Mutating a minibinder against a Streptomyces DUF5753 protein

The target is a DUF5753 domain-containing protein from an unclassified Streptomyces.

Target sequence: MAELEHKASYIRAIQMLIIPGVFQTESYARAIIRSGITDLPTNELNARVEHRTRRRDIFDRPRPTPFEAFIHEAALRMRYCDPETMRAQLAFLHEVSTWPSVTIRIIPFTRQITGSVHSTLYAGAEIPALDTVQLDSAFDAGFLDAEAQLARYRALLDSIESISLDTEESAQFIQHIAQEM

Starting binder sequence: MIKKDLGEGVKQTQLLEKDSLKVETTFPDGLTVSYFIKREGNEAYVALDIEVKGGDFNLKFVRRKFERIARLDARKYFGVEVKKVFFKLREIPN

A model of the two together, with the target as the first chain:
Amino acid sequence: MAELEHKASYIRAIQMLIIPGVFQTESYARAIIRSGITDLPTNELNARVEHRTRRRDIFDRPRPTPFEAFIHEAALRMRYCDPETMRAQLAFLHEVSTWPSVTIRIIPFTRQITGSVHSTLYAGAEIPALDTVQLDSAFDAGFLDAEAQLARYRALLDSIESISLDTEESAQFIQHIAQEM
Amino acid sequence: MIKKDLGEGVKQTQLLEKDSLKVETTFPDGLTVSYFIKREGNEAYVALDIEVKGGDFNLKFVRRKFERIARLDARKYFGVEVKKVFFKLREIPN
């Protein structure tokens, strides 16, 4: 995950159930990691949290990586942590939406999605044939490099974009949900 | 030998033999990526060569992509895992 984010020319991501790792607060990230691994020693947990927060270094470069995130409303509402932690997470996500290299667009529950959509990271290169798609599992990252697969995921991203709120609507939506908590 | 046009000025040649596979992909703007897979017993070895003539490519990204592709090809054509990848980078001045 982090290697692709540091090396890609641009990123387009789909997240259905969790906030993108690069935009997670420490408290939210800690809750997510602990929910998956109940007996993780504290030092290992802290290291994984630090690794996730360091991924934001791609935005502190002279040329920040363009990052477009399509985040489903479900990810904003899922109860991984207490409401105070979640409100802080949503407030940070709203702040991140104002960063010049970051585009955040929300997929609301009211929009029809055709087919199965999974969490997806499309890492763009200087030439489309060099692109890569990463699909995450609990234990391994899956990579798709073939042109036919890349073309299918580009089409998926365009389809998701077409049903997503625009950036202004998305920022307001995030704030609205945060106020409901 | 198989020649493919992958669009966008990208061309690929593939030469498959009993115990080896050579694939060369030529991109616009001076990037050529070649890998050679040799099966030896129950494992494979890969020589991966990247040649750049001008252009501003993320060569670490390119290297990782083609290492993954080569590992998949070793499984597909020879049914074995790659034991080691030998990497070379050649930068050619204009």

Every structure and binding effect described here is computed rather than measured.

The first mutant, I69K, alters a residue on the binder's helix that rests against target D145. The likely effect is that binding gets much weaker. No reliable complex emerges for this mutant. Lysine might seem a natural partner for aspartate, but the packing of the branched isoleucine probably matters more. The starting sequence remains the working design.

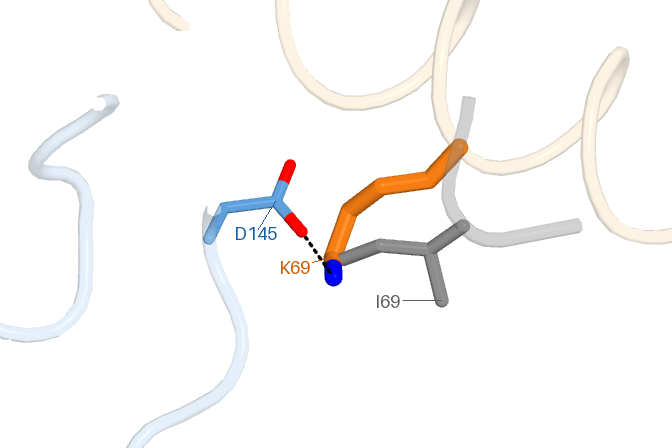
I69K beside target D145, with the old side chain in gray, the new one in orange and target residues in blue. In every panel, a dashed line is a polar contact in that particular model; some don't hold up in repeat predictions, and the text doesn't count them.

Binder F61, on the same helix, nestles among target L4, K7, A8, A123 and A125. When F61D is introduced, predicted binding is greatly weakened. The binder can no longer be placed with confidence, plausibly because a small, charged aspartate cannot fill a largely nonpolar site and is costly to remove from water.

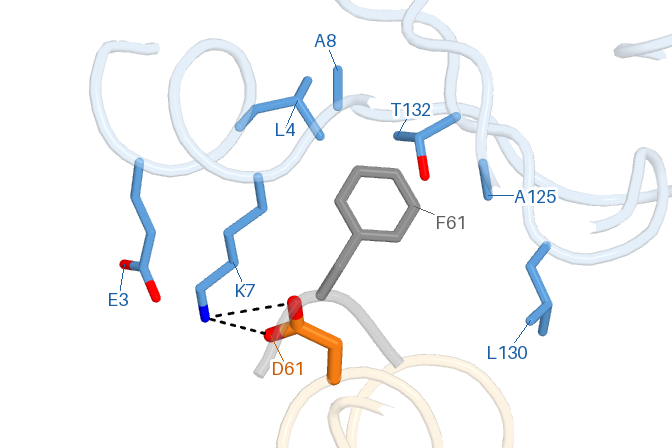
F61D among target residues including L4, K7, A8 and A125.

F57L changes a binder loop residue that lies against target I127 and L130. In the modelled complex, this is a strongly affinity-reducing change. The mutant's placement is uncertain. Leucine is still hydrophobic, so the size or flat shape of the ring may be what counts.

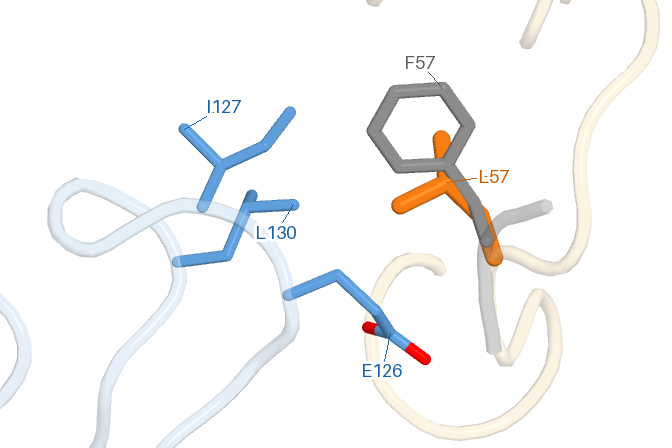
F57L with target E126, I127 and L130.

R64E reverses the charge of a binder helix residue that forms a salt bridge with target E3. The mutation is predicted to strengthen binding. E64 touches target M1 and K7 and makes its salt bridge with K7, suggesting that this lysine is the more useful charged partner. R64E joins the working design.

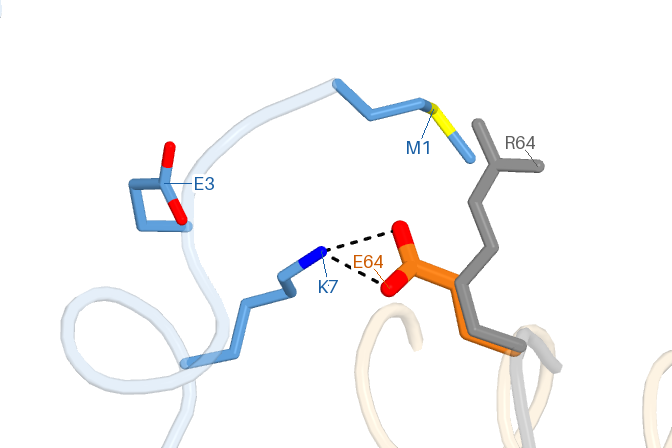
R64E with target M1, E3 and K7.

D29R reverses a charge in a binder loop, where the aspartate has no lasting contact with the target. The expected effect is that binding gets much stronger. R29 lies against target E126 and hydrogen bonds to its backbone. Arginine's reach probably helps, as may replacing a negative charge near a glutamate. The working design now carries R64E and D29R.

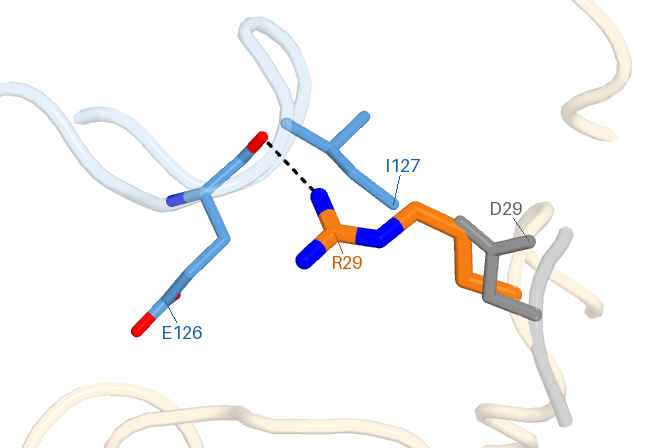
D29R with target E126 and I127.

Binder F27, on the third strand, contacts target A129 and L130. When F27Y is introduced into the working design, predicted binding is essentially unchanged. Tyrosine touches the same residues, and its hydroxyl appears to add nothing, so F27 stays.

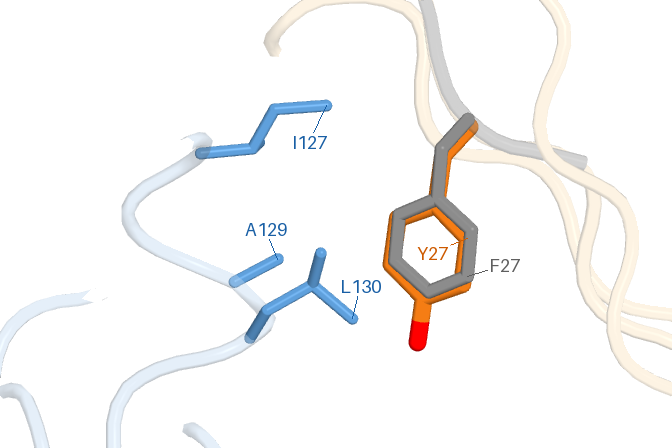
F27Y with target I127, A129 and L130.

L31V shortens a side chain on the binder's fourth strand that meets target L130. This variant is computed to reduce affinity sharply. Valine makes no consistent contact with the target, presumably because it is too short. Binder F66 now touches L130 but apparently cannot compensate.

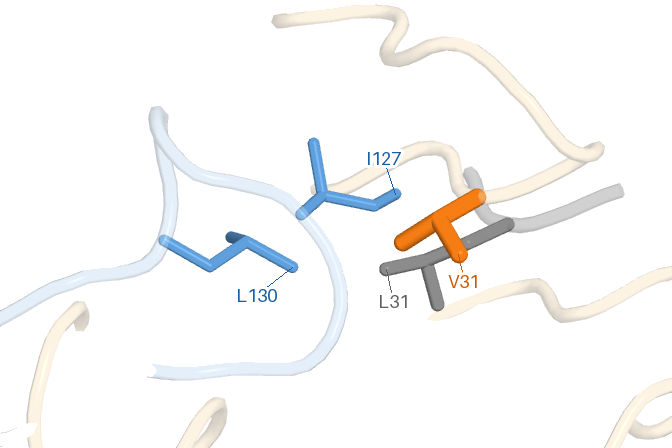
L31V with target I127 and L130.

F57E returns to the binder loop phenylalanine, which in the working design touches target E126, I127 and L130. The mutation greatly weakens predicted binding, and no dependable bound arrangement is found. Glutamate would give up the ring's packing and bring a negative charge close to target E126, either of which could contribute.

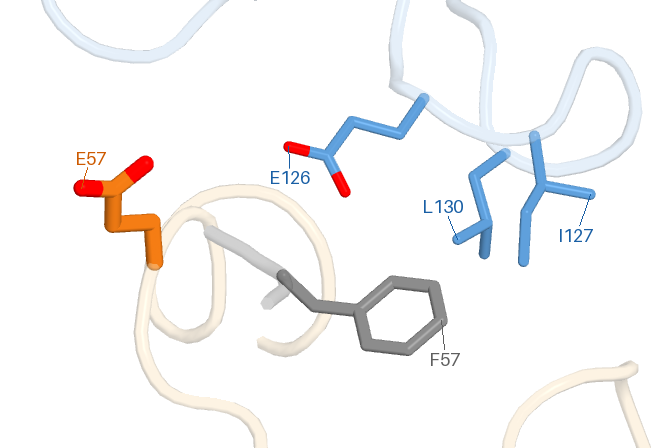
F57E with target E126, I127 and L130.

P28Y replaces a proline on the binder's third strand that sits against target I127. The likely effect is that binding gets weaker. Tyrosine still touches I127, so the contacts do not explain the loss.

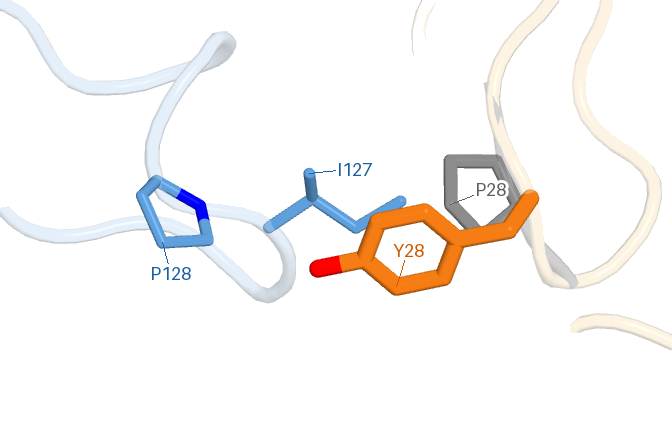
P28Y with target I127 and P128.

Binder R68, on the helix, hydrogen bonds to target T132, leans on F143 and forms a salt bridge with D145. When R68F is introduced, modelled binding is severely weakened. The mutant has no trustworthy position on the target. A phenyl ring can supply neither the hydrogen bond nor the charge, which is the probable cause.

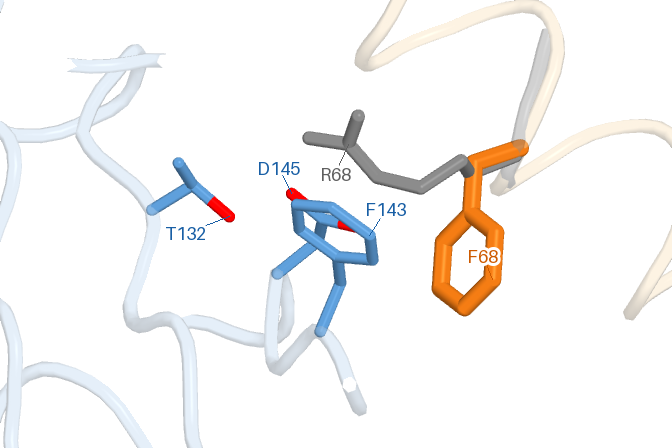
R68F laid onto the earlier design's pose, with target T132, F143 and D145.

K76E reverses a charge farther along the binder's helix, where the lysine makes no persistent target contact. The variant is predicted to be affinity-neutral. Glutamate does not engage the target either, so the position seems too remote to matter, and K76 is kept.

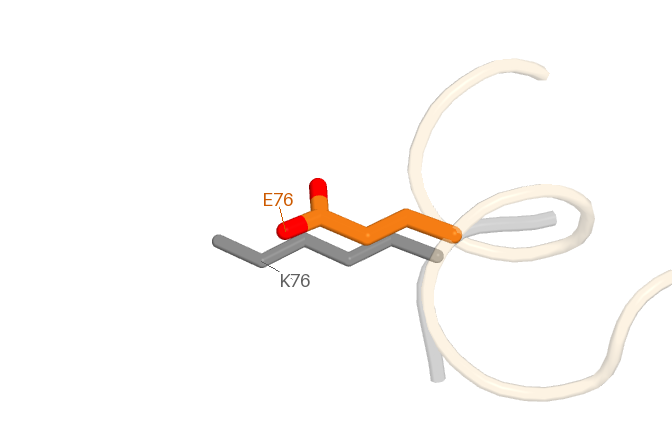
K76E, with no target residue near enough to draw.

P28K puts lysine in place of the binder proline that touches target I127. The mutation weakens computed binding. As with tyrosine, the I127 contact survives and offers no explanation. Both results would fit a role for proline's rigid ring in shaping the backbone next to binder R29.

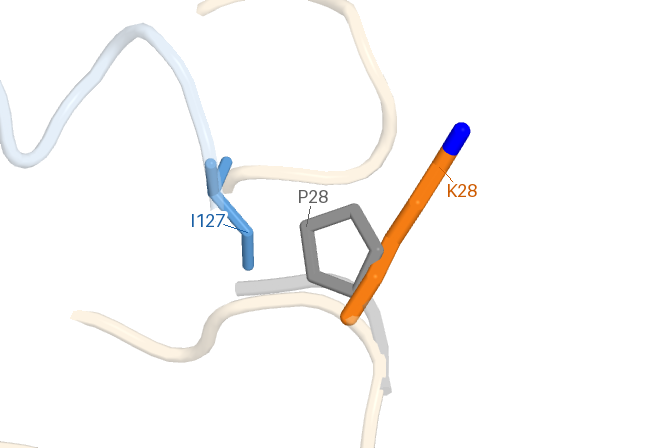
P28K with target I127.

L31Y enlarges the binder strand residue that rests on target L130. The expected effect is that binding gets far weaker. Tyrosine reaches both I127 and L130 of the target, but binder P28 loses I127, R29 loses its hydrogen bond to the E126 backbone, and F57 loses E126. The bulky ring probably displaces its neighbors. Together with L31V, this suggests a space sized for leucine.

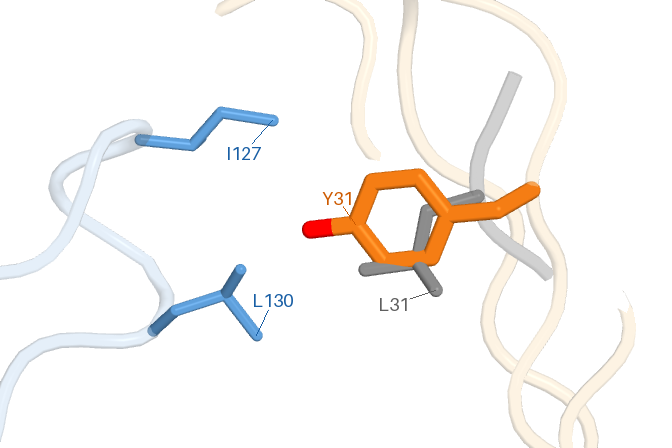
L31Y with target I127 and L130.

R68K keeps the positive charge of the binder arginine that engages target T132, F143 and D145. When it is introduced, predicted binding is greatly weakened, and again no convincing complex results. Charge alone seems insufficient: arginine's longer side chain and broad guanidinium group may be needed to reach these partners together.

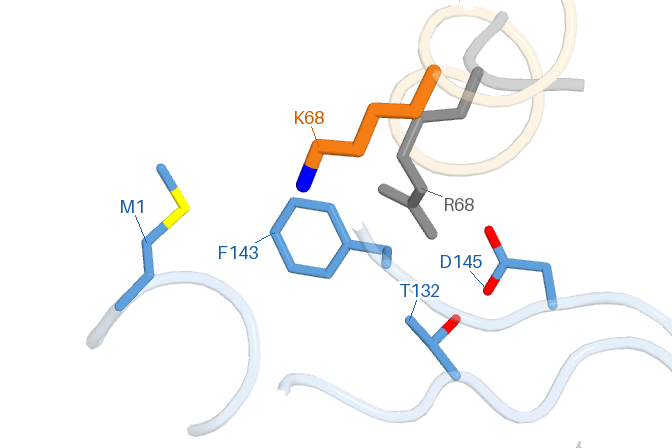
R68K with target M1, T132, F143 and D145.

F61L removes the binder helix ring that, in the working design, contacts target L4, K7, A8, A123, A125, D131 and T132. In the modelled complex, this is an affinity-reducing change. Leucine keeps only L4 and K7, and binder E64 loses its packing and salt bridge with target K7. Binder K65 gains a hydrogen bond to the backbone of target A129, but this apparently cannot offset an underfilled pocket.

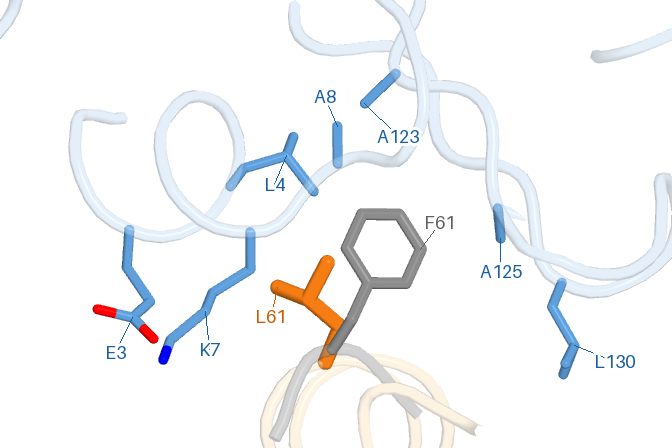
F61L among target residues including L4, K7, A8, A123 and A125.

F61V puts a still smaller side chain into the same target pocket. It is predicted to weaken binding. Valine touches only target K7, binder E64 again parts from K7, and binder R68 loses its hydrogen bond to target T132. New contacts from binder V10 to target A129 and from binder K60 to target E3 seem a poor exchange for the ring's packing.

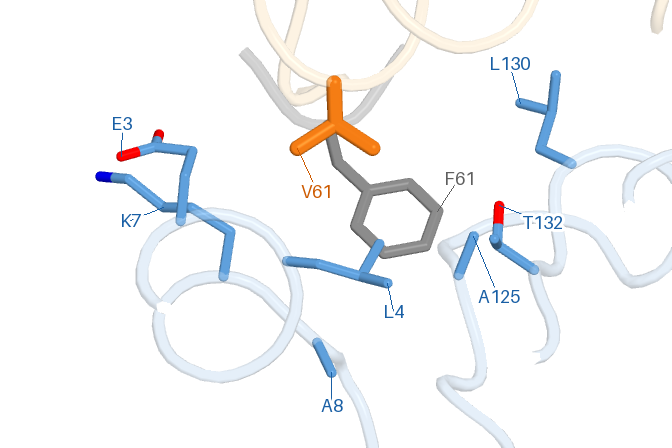
F61V among target residues including E3, L4, K7 and T132.

F61W replaces the binder phenylalanine in that pocket with a larger aromatic residue. The likely effect is that binding gets weaker. Tryptophan retains the old contacts except target D131 and hydrogen bonds to the backbone of target L130. However, binder E64 stops packing against target K7 and sits near the like-charged target E3. The extra bulk may disturb the neighboring charge arrangement, and F61 stays.

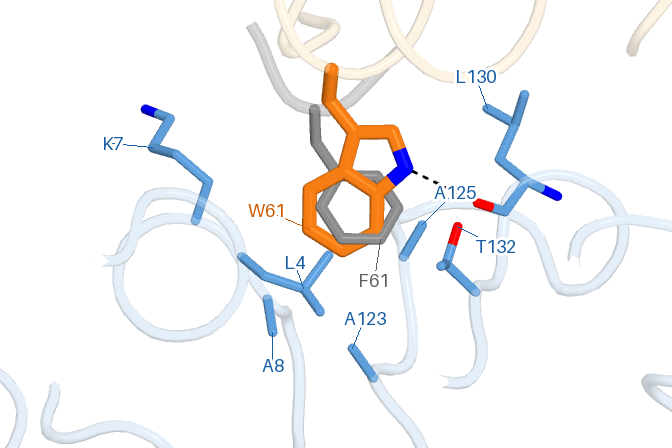
F61W among target residues including L4, K7, A123, L130 and T132.

Binder K60, on the helix, only grazes target K7. When K60D is introduced into the working design, predicted binding is improved. D60 settles against K7. No salt bridge is seen between them, but exchanging a positive charge for a negative one beside a lysine probably makes the approach more favorable. K60D is kept.

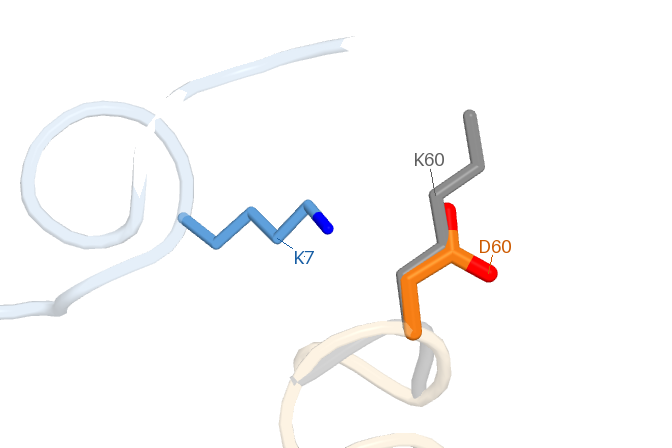
K60D with target K7.

The best design overall combines D29R, K60D and R64E, and is predicted to bind far better than the starting binder, with a confidently modelled interface.

Final binder sequence: MIKKDLGEGVKQTQLLEKDSLKVETTFPRGLTVSYFIKREGNEAYVALDIEVKGGDFNLDFVREKFERIARLDARKYFGVEVKKVFFKLREIPN

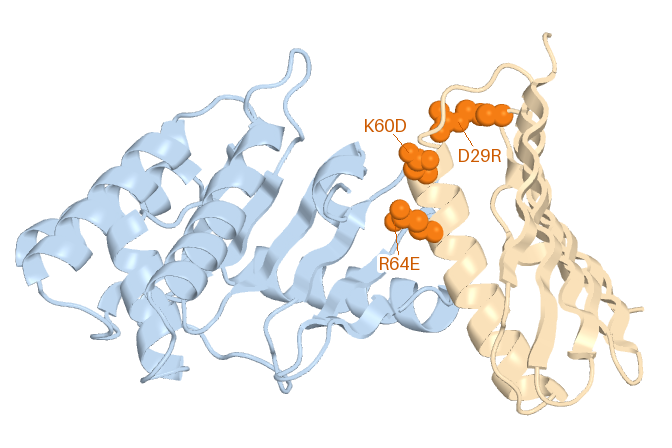
The whole final complex, with the target in pale blue, the binder in pale orange and the side chains changed by D29R, K60D and R64E as orange spheres.

Against this target, the predictions favor closely fitted hydrophobic side chains. Binder position 61 does best with phenylalanine, which spans the pocket between target L4, K7 and A8 on one side and A123 and A125 on the other. Around target I127 and L130, the preferred binder residues are phenylalanine at 57, leucine at 31 and proline at 28, while position 27 accepts phenylalanine or tyrosine. At target D145, the predictions favor isoleucine at binder position 69 and arginine at 68, where it also reaches target T132 and F143. Binder N58, V62 and K65 contact the target too, but their alternatives are untested.

Around that core, the predictions favor complementary charges: arginine at binder position 29, reaching the backbone of target E126, and acidic residues at 60 and 64, facing target K7. They argue against putting charges at binder positions 28, 57, 61 or 69, shrinking or enlarging L31 or F61, and assuming that a conservative mutation such as F57L or R68K will preserve the interface.